Side-chain swaps in a nanobody against a Chitinophaga TfoX/Sxy family protein

Target sequence: MSSLSLTDRLRQLLAGIPGIEEKKMFGRTAFKLDGKLCITAGGGKLMCRIDPAMHAAYLQEEGCSEMLMRSKPVKGYIYVDEAVMPTKKTLERWVNLSIAFTRTVKK

Starting nanobody (VHH): QVQLVESGGGLVQAGGTLKLSCAASGSTSNIAGMAWYRQAPGKQRELVASILGGVDINYADSVKGRFTISKDNAENTLYLRMNSLKPEDTAVYYCKALSLTRYNDDEYWGQGTQVTVSS

The predicted pose of the binder on its target:
């Protein structure tokens, strides 16, 4: 079990969910849900698309950090360190939060 | 919308150096990541180097130690400094940008710049 990469753990959890598409993105493995970016894995971290209203609250949690570009946070996107998700349950929480928000996104 | 314009390509002998530039314009405030890709004739387009979230830098194994990606935030310009060039680096090099907003995730590509490395 400890030999599974974060990417493989994520892939297993998303298996069988209709509308999930895996692709490479900027050296990470990205999963889109119905054509919308949902969650990625790489470098020992998830990058989660989450409810922007909860962005600040999630950043207070251990292992969560800002995604910054041009020195500004990208609201609604956070990194979560694999170390704070050692079990299936702890990983599933972030996966479910990302799926739930992504399903509200209109293209 | 985001426009990306690459420059700096050309013909260079093996062992040489080139510096590629990618100027971004338009709605650049939501750019969350930028990257260089390349495509040699008959091959799939492949990631060369990327910057995501300002600090998450990745390189393809084939270019590690030889290529350096960097970004000038004031000029919205992505760079790729390519040292110790090899004939197998010959390709069209494309700039890619990822724009992330609350509700949209859009990708933009440049038109590419040719790099040819002669033996």
């Amino acid at each position: 079990m400890s030999s599974l990469s974060l990417t493989d753990r994520l892939r297993q959890l998303l298996a069988g969910i209709p509308g999930i598409e895996e692709k490479k993105m900027f050296g990470r493995t990205a999963f889109k849900l119905d054509g919308k970016l949902c969650i990625t894995a790489g470098g020992g971290k998830l990058m989660c698309r989450i409810d922007p209203a909860m962005h600040a609250a999630y950043l207070q949690e251990e292992g969560c950090s800002e995604m910054l570009m041009r020195s500004k946070p990208v609201k609604g996107y956070i990194y979560v360190d694999e170390a704070v998700m050692p079990t299936k349950k702890t990983l599933e929480r972030w996966v479910n939060l990302s799926i739930a928000f992504t399903r509200t996104v209109k293209k | 919308q985001v426009q990306l314009v690459e420059s700096g390509g050309g013909l260079v002998q093996a062992g040489g150096t080139l510096k590629l530039s990618c100027a971004a314009s338009g709605s650049t405030s939501n750019i969350a990541g930028m990257a260089w890709y390349r495509q040699a004739p008959g091959k799939q387009r492949e990631l060369v180097a990327s910057i995501l979230g300002g600090v998450d830098i990745n390189y393809a194994d084939s270019v590690k130690g030889r290529f350096t990606i960097s970004k000038d935030n004031a000029e919205n310009t992505l760079y790729l400094r390519m040292n110790s060039l090899k004939p197998e680096d010959t390709a069209v090099y494309y700039c890619k940008a990822l724009s992330l907003t609350r509700y949209n995730d859009d990708e933009y590509w440049g038109q590419g710049t040719q790099v040819t490395v002669s033996s």

The nanobody initially lay across several strands and loops of the target. All three CDRs gathered around target F26, CDR2 and CDR3 reached target M67, and CDR3 also covered target V74 and Y77. Binder D56 and D105 paired with target R28 and R49, respectively.

Every structure here, and every gain, loss or tie, is a computational estimate, not a measurement. Numbering is sequential along each chain, and residues belong to the binder unless labelled as the target's. Each mutant was made from the best design so far, called the template.

1. S50D+R102P. S50 lay against target F26 and hydrogen-bonded to its backbone, while R102 touched target P52. Set against the template, the mutant was predicted to bind better, and replaced it. D50 added a bond to the backbone of target G27. P102 nestled against target P52, K75 and G76, its backbone bonding to target R49, and Y103 reached target F101. Proline may have steadied CDR3, although neither swap was tested alone.

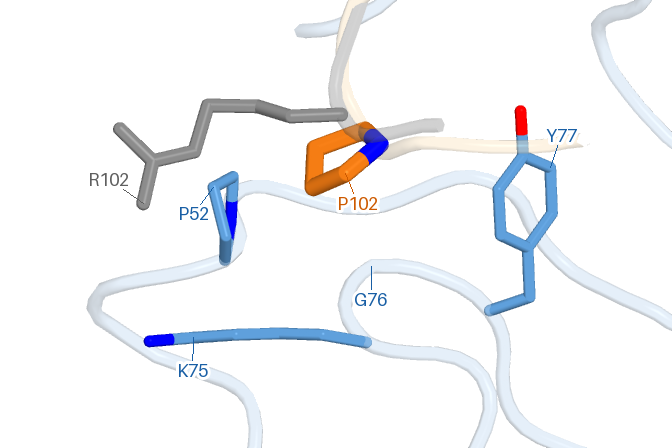
R102P beside target P52, K75, G76 and Y77, with the old side chain gray, the new one orange and target residues blue. In every panel, a dashed line is a polar contact in that particular model; the text goes by what most predictions agree on, which may be fewer bonds.

2. T28F+G33Y+G53R. T28 had no steady partner, and G33 and G53 grazed target F26 and L68, respectively. Scoring suggested much poorer binding, and no reliable pose emerged. Large side chains may not have fitted where the glycines sat.

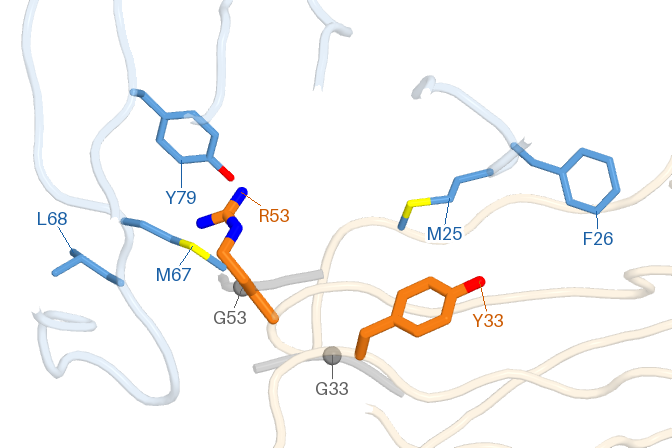
G53R and G33Y near target M25, F26, M67, L68 and Y79.

3. N30R. In CDR1, N30 only brushed target M69. The mutant was flagged as probably indistinguishable from the template in predicted binding, and was not kept. Arginine made the same glancing contact, suggesting a peripheral position.

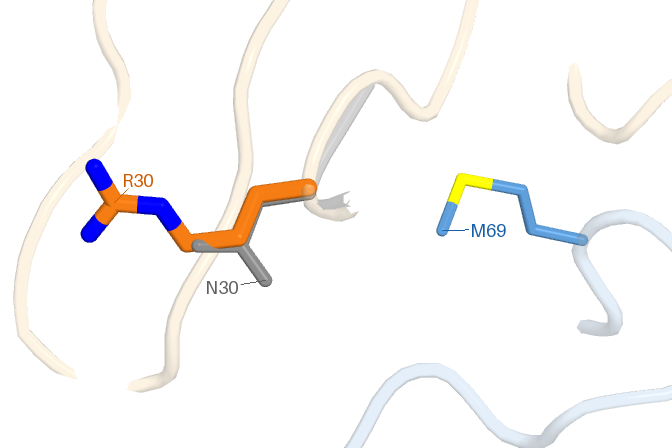
N30R beside target M69.

4. L100D. In CDR3, L100 rested on target M67, V74 and Y77. The mutant was scored against the template, and its predicted binding was judged far worse. It could not be placed confidently, probably because burying a carboxylate in this hydrophobic patch would be costly.

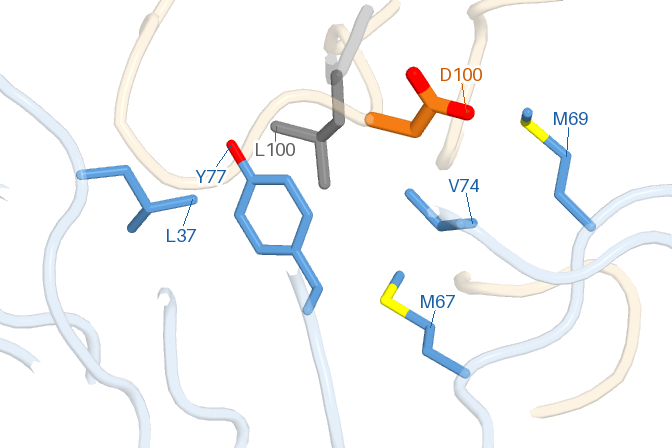
L100D, overlaid on the template's pose, near target M67, V74 and Y77.

5. L100T+Y103N+D105T. L100 covered the same patch, Y103 touched target F101, and D105 formed salt bridges with target R49 and K107. The mutant showed much poorer computed binding and had no dependable pose. Shedding nonpolar surface and a charge together plausibly loosened CDR3.

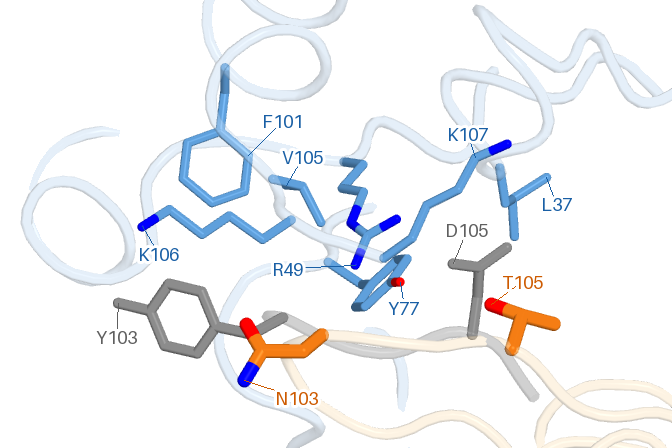
D105T and Y103N near target L37, R49, F101 and K107.

6. G53A+P102R. G53 skimmed target L68, and P102 sat against target P52, K75 and G76. Compared with the template, predicted binding was far inferior. A53 made only faint contacts, R102 placed its positive charge near target K75, and Y103 left target F101. Repulsion and the loss of proline's rigidity were plausible causes, though alanine may have contributed.

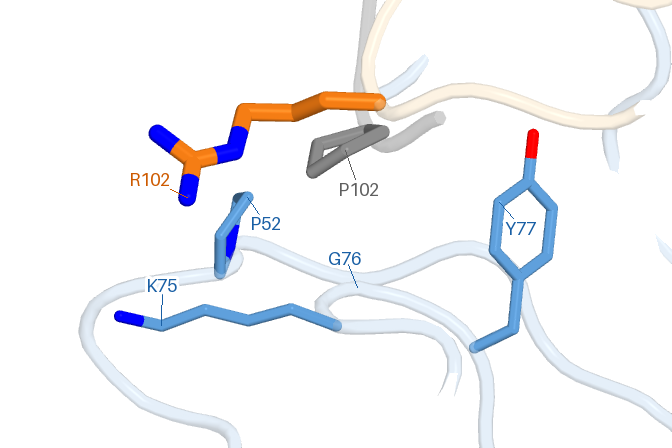
P102R beside target P52, K75, G76 and Y77.

7. I31L. In CDR1, I31 scarcely reached target M69. Scoring suggested unchanged binding, and the template stayed. Leucine was equally marginal, and N73 lost its contact with target R70 at no evident cost.

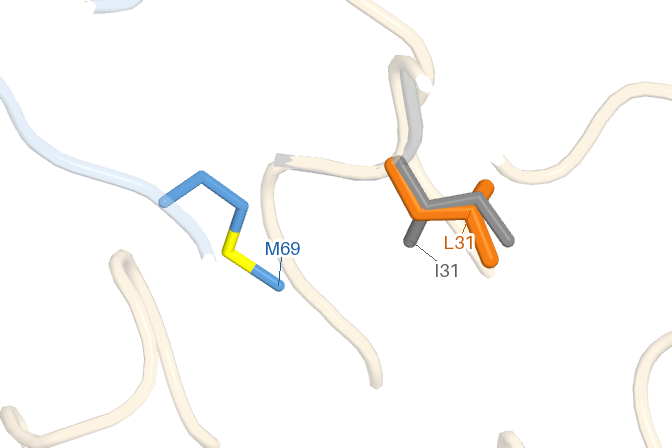
I31L beside target M69.

8. N30S+L52Y+D105M. N30 brushed target M69, L52 lay on target F26 and M67, and D105 bonded to the backbone of target L37 besides making its salt bridges. The prediction flagged much looser binding. Y52 spread onto target M25, R28, M47 and Y79, but M105 offered only nonpolar contact, with target M25 and L37. The lost polar bonds may have outweighed the wider packing.

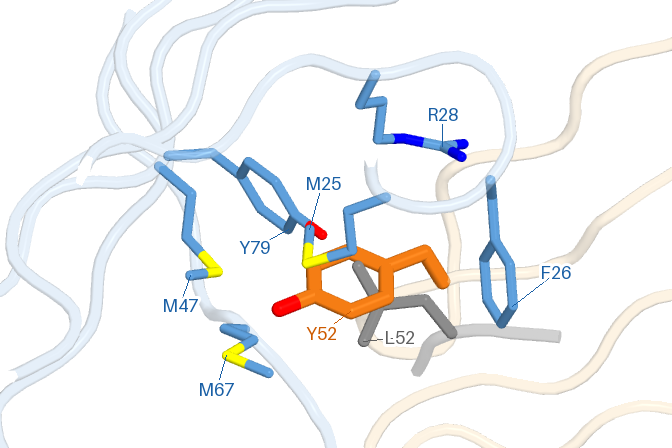
L52Y among target M25, F26, R28, M47, M67 and Y79.

9. D56Q+L100F. D56 formed a salt bridge with target R28, and L100 occupied its hydrophobic patch. Once scored, the mutant's modelled binding was judged far worse. Q56 traded the bridge for a bond to the backbone of target F26. F100 touched target L37 in place of V74, and L52 came off target M67. The missing charge, the bulkier ring or both could have been responsible.

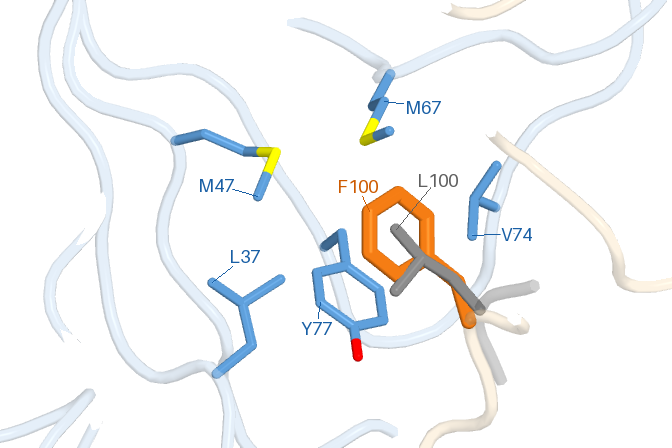
L100F among target L37, M47, M67, V74 and Y77.

10. D56E. In CDR2, D56 was paired with target R28. The mutant showed better predicted binding and became the template. E56 kept the salt bridge, and N58 gained a hydrogen bond to the backbone of target F26. The extra methylene probably let the charges meet in a more comfortable geometry.

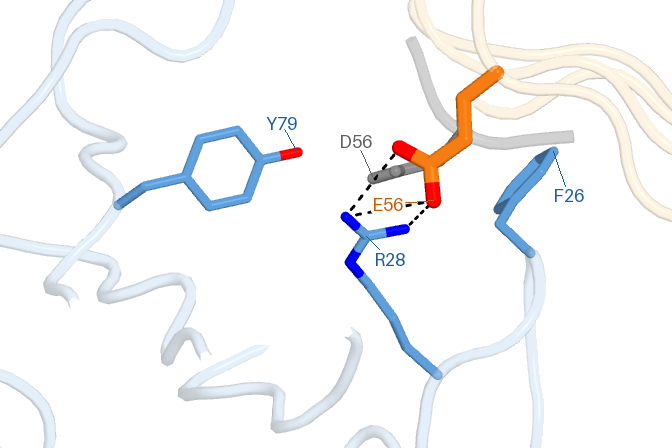
D56E beside target F26, R28 and Y79.

11. D50S+V55T+N104S. D50 bonded to the backbone of target F26, V55 had no stable contact, and N104 grazed target R49 and Y77. Set against the template, the mutant was superior in predicted binding, and all three swaps were carried forward. The new side chains made much the same contacts, but A35 and L47 settled onto target F26, and A32 onto target V74. A small, neutral residue at position 50 may have suited that aromatic neighbourhood, though the contacts singled out no swap.

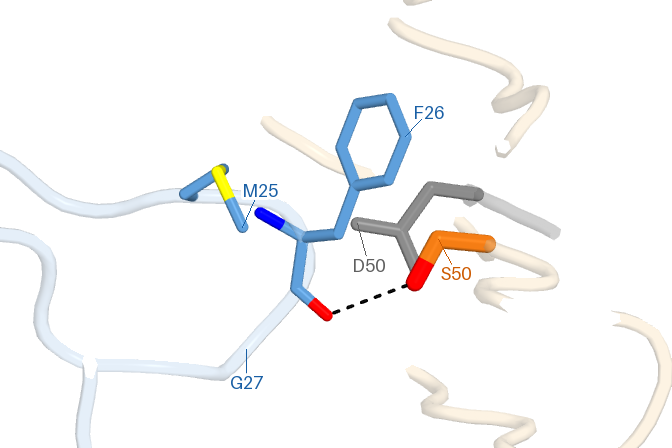
D50S beside target M25, F26 and G27.

12. A32E+I51L+L98T. A32 touched target V74, I51 skimmed target F26, and L98 pressed on target M25 and F26. Scoring suggested much poorer binding, with no trustworthy pose. Charged or polar groups were probably a poor match for these nonpolar surfaces.

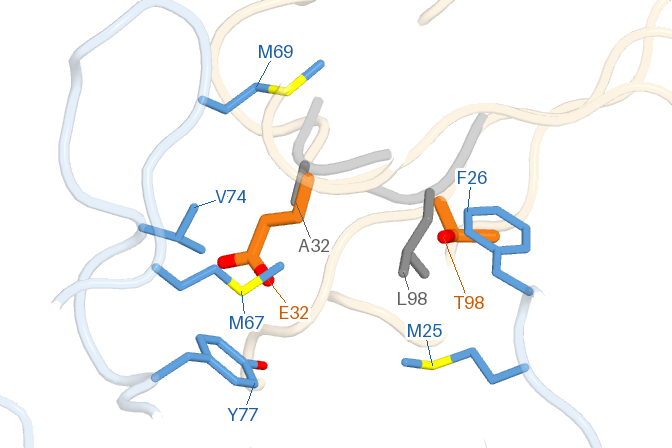
A32E and L98T, overlaid on the template's pose, near target M25, F26 and V74.

13. L100S+Y103V. L100 lay on target V74 and Y77, and Y103 on target F101. The mutant was flagged as far looser in predicted binding, and its placement was uncertain. Both side chains had shrunk, presumably depriving CDR3 of hydrophobic contact.

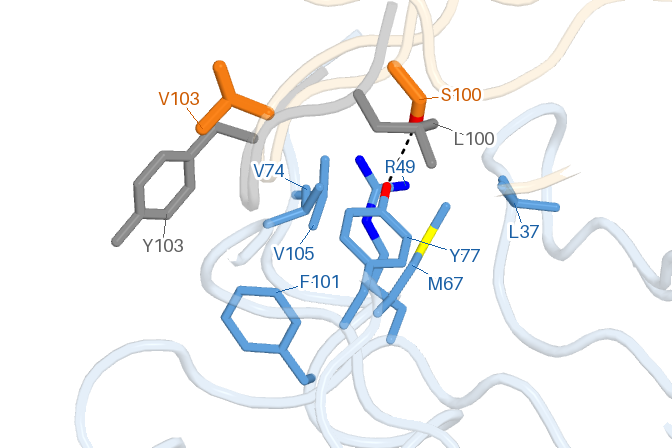
Y103V and L100S near target M67, V74, Y77 and F101.

14. G33R+L52Y. G33 lightly touched target F26 and M69, while L52 contacted target F26, R28 and M67. Scored against the template, the mutant was judged far worse in computed binding. No convincing pose was found. Crowding around target F26 seemed likely, though neither position was ever changed alone.

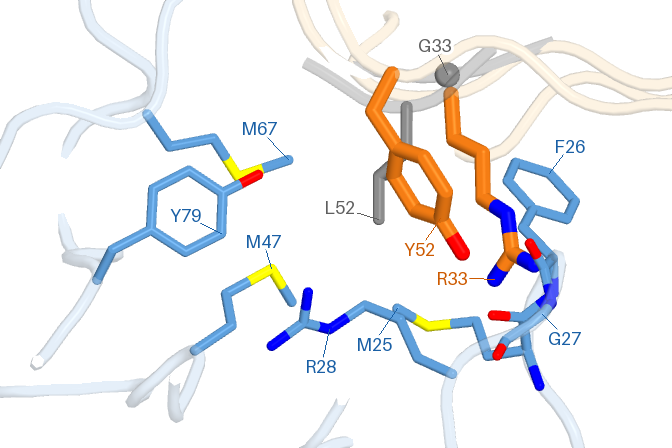
L52Y and G33R, overlaid on the template's pose, near target F26, R28 and M67.

15. Y103H+S104R. Y103 rested on target F101, and S104 grazed target R49 and Y77. The mutant showed essentially unchanged predicted binding and was not adopted. H103 preserved the contact and R104 remained marginal, suggesting that another ring could serve at position 103.

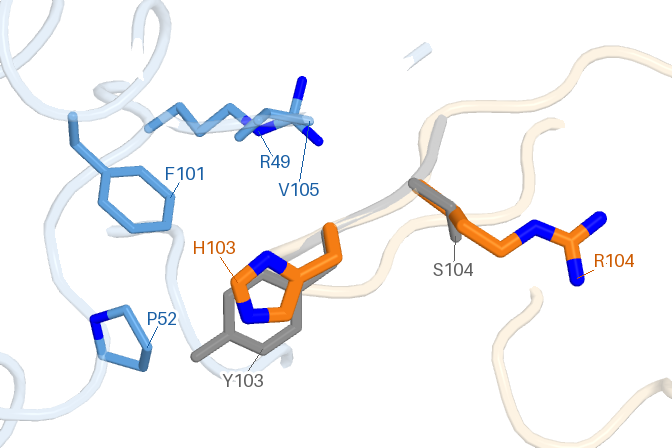
Y103H and S104R near target R49, P52, F101 and V105.

16. S50F. S50 touched target F26 and hydrogen-bonded to its backbone. Against the template, predicted binding was inferior. F50 kept the contact but could not make the bond, and E56 lost its packing on target R28 and its bond to target Y79. The position apparently favored a small polar group.

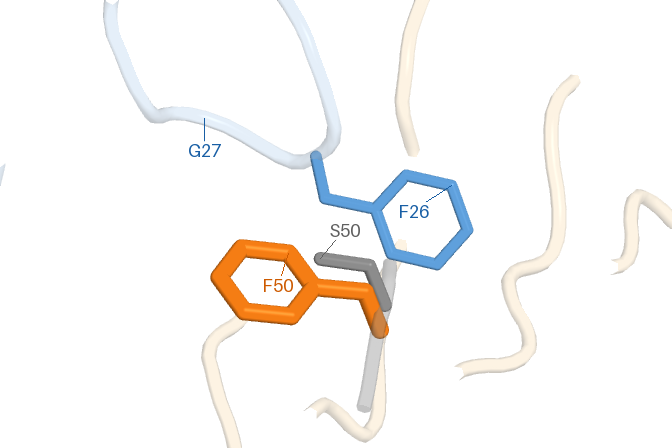
S50F beside target F26 and G27.

17. A35M+L98Y. A35 and L98 both met target F26, and L98 also touched target M25. Scoring suggested much poorer binding. Those contacts survived and Y98 reached target L37, but among other shifts T28 lost its backbone bond to target R70 and A32 left target V74. The added bulk may have nudged the nanobody out of position.

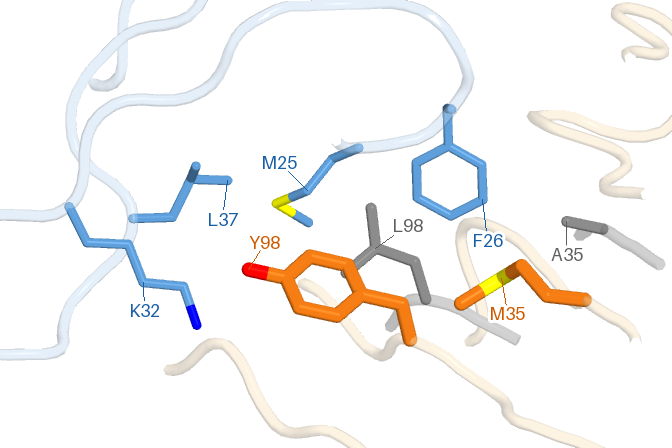
L98Y and A35M near target M25, F26, K32 and L37.

18. G53F. In CDR2, G53 skimmed target M67, L68 and M69. The prediction flagged looser binding than the template's. F53 lay on target M47, M67 and Y79, but L52 lost target M67, and T28 and A32 lost their partners. The ring seemed to gain its place at the expense of existing contacts.

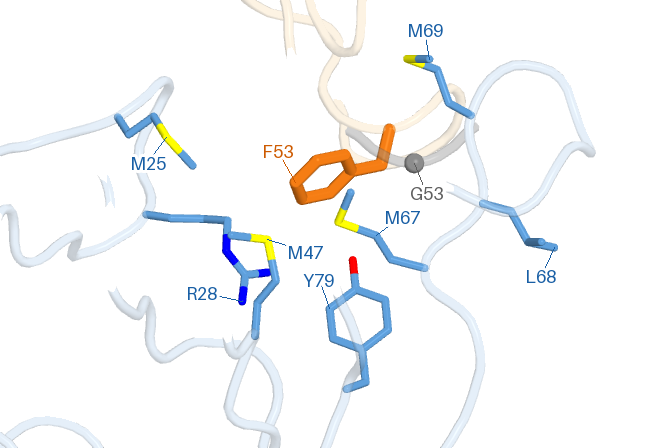
G53F among target M47, M67, L68, M69 and Y79.

The best design was mutant 11, predicted to bind far better than the starting nanobody. It carried V55T+D56E+R102P+N104S, position 50 having returned to serine.

Final sequence: QVQLVESGGGLVQAGGTLKLSCAASGSTSNIAGMAWYRQAPGKQRELVASILGGTEINYADSVKGRFTISKDNAENTLYLRMNSLKPEDTAVYYCKALSLTPYSDDEYWGQGTQVTVSS

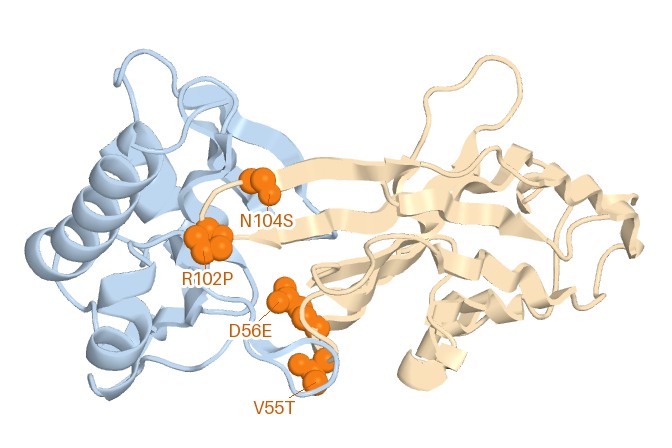
The final complex, with the target pale blue, the binder pale orange and side chains that differ from the start as orange spheres.

The predictions favored a binder that surrounded target F26 closely, using small residues at A35 and S50, a hydrogen bond from that serine, and leucines at 47, 52 and 98. In CDR3 they favored leucine at 100 against target V74 and Y77, proline at 102 beside target P52 and K75, and a ring at 103 on target F101. Acidic residues faced the target's arginines: glutamate outperformed aspartate at 56 opposite target R28, and D105 paired with target R49. Positions 30, 31 and 104 appeared more tolerant.

The clearest things to avoid were aspartate at 100 and phenylalanine at 50 or 53. Combined swaps also argued against enlarging G33 or L52, replacing L98, or removing either acid. On this target, bulkier side chains often added contacts without improving predicted binding.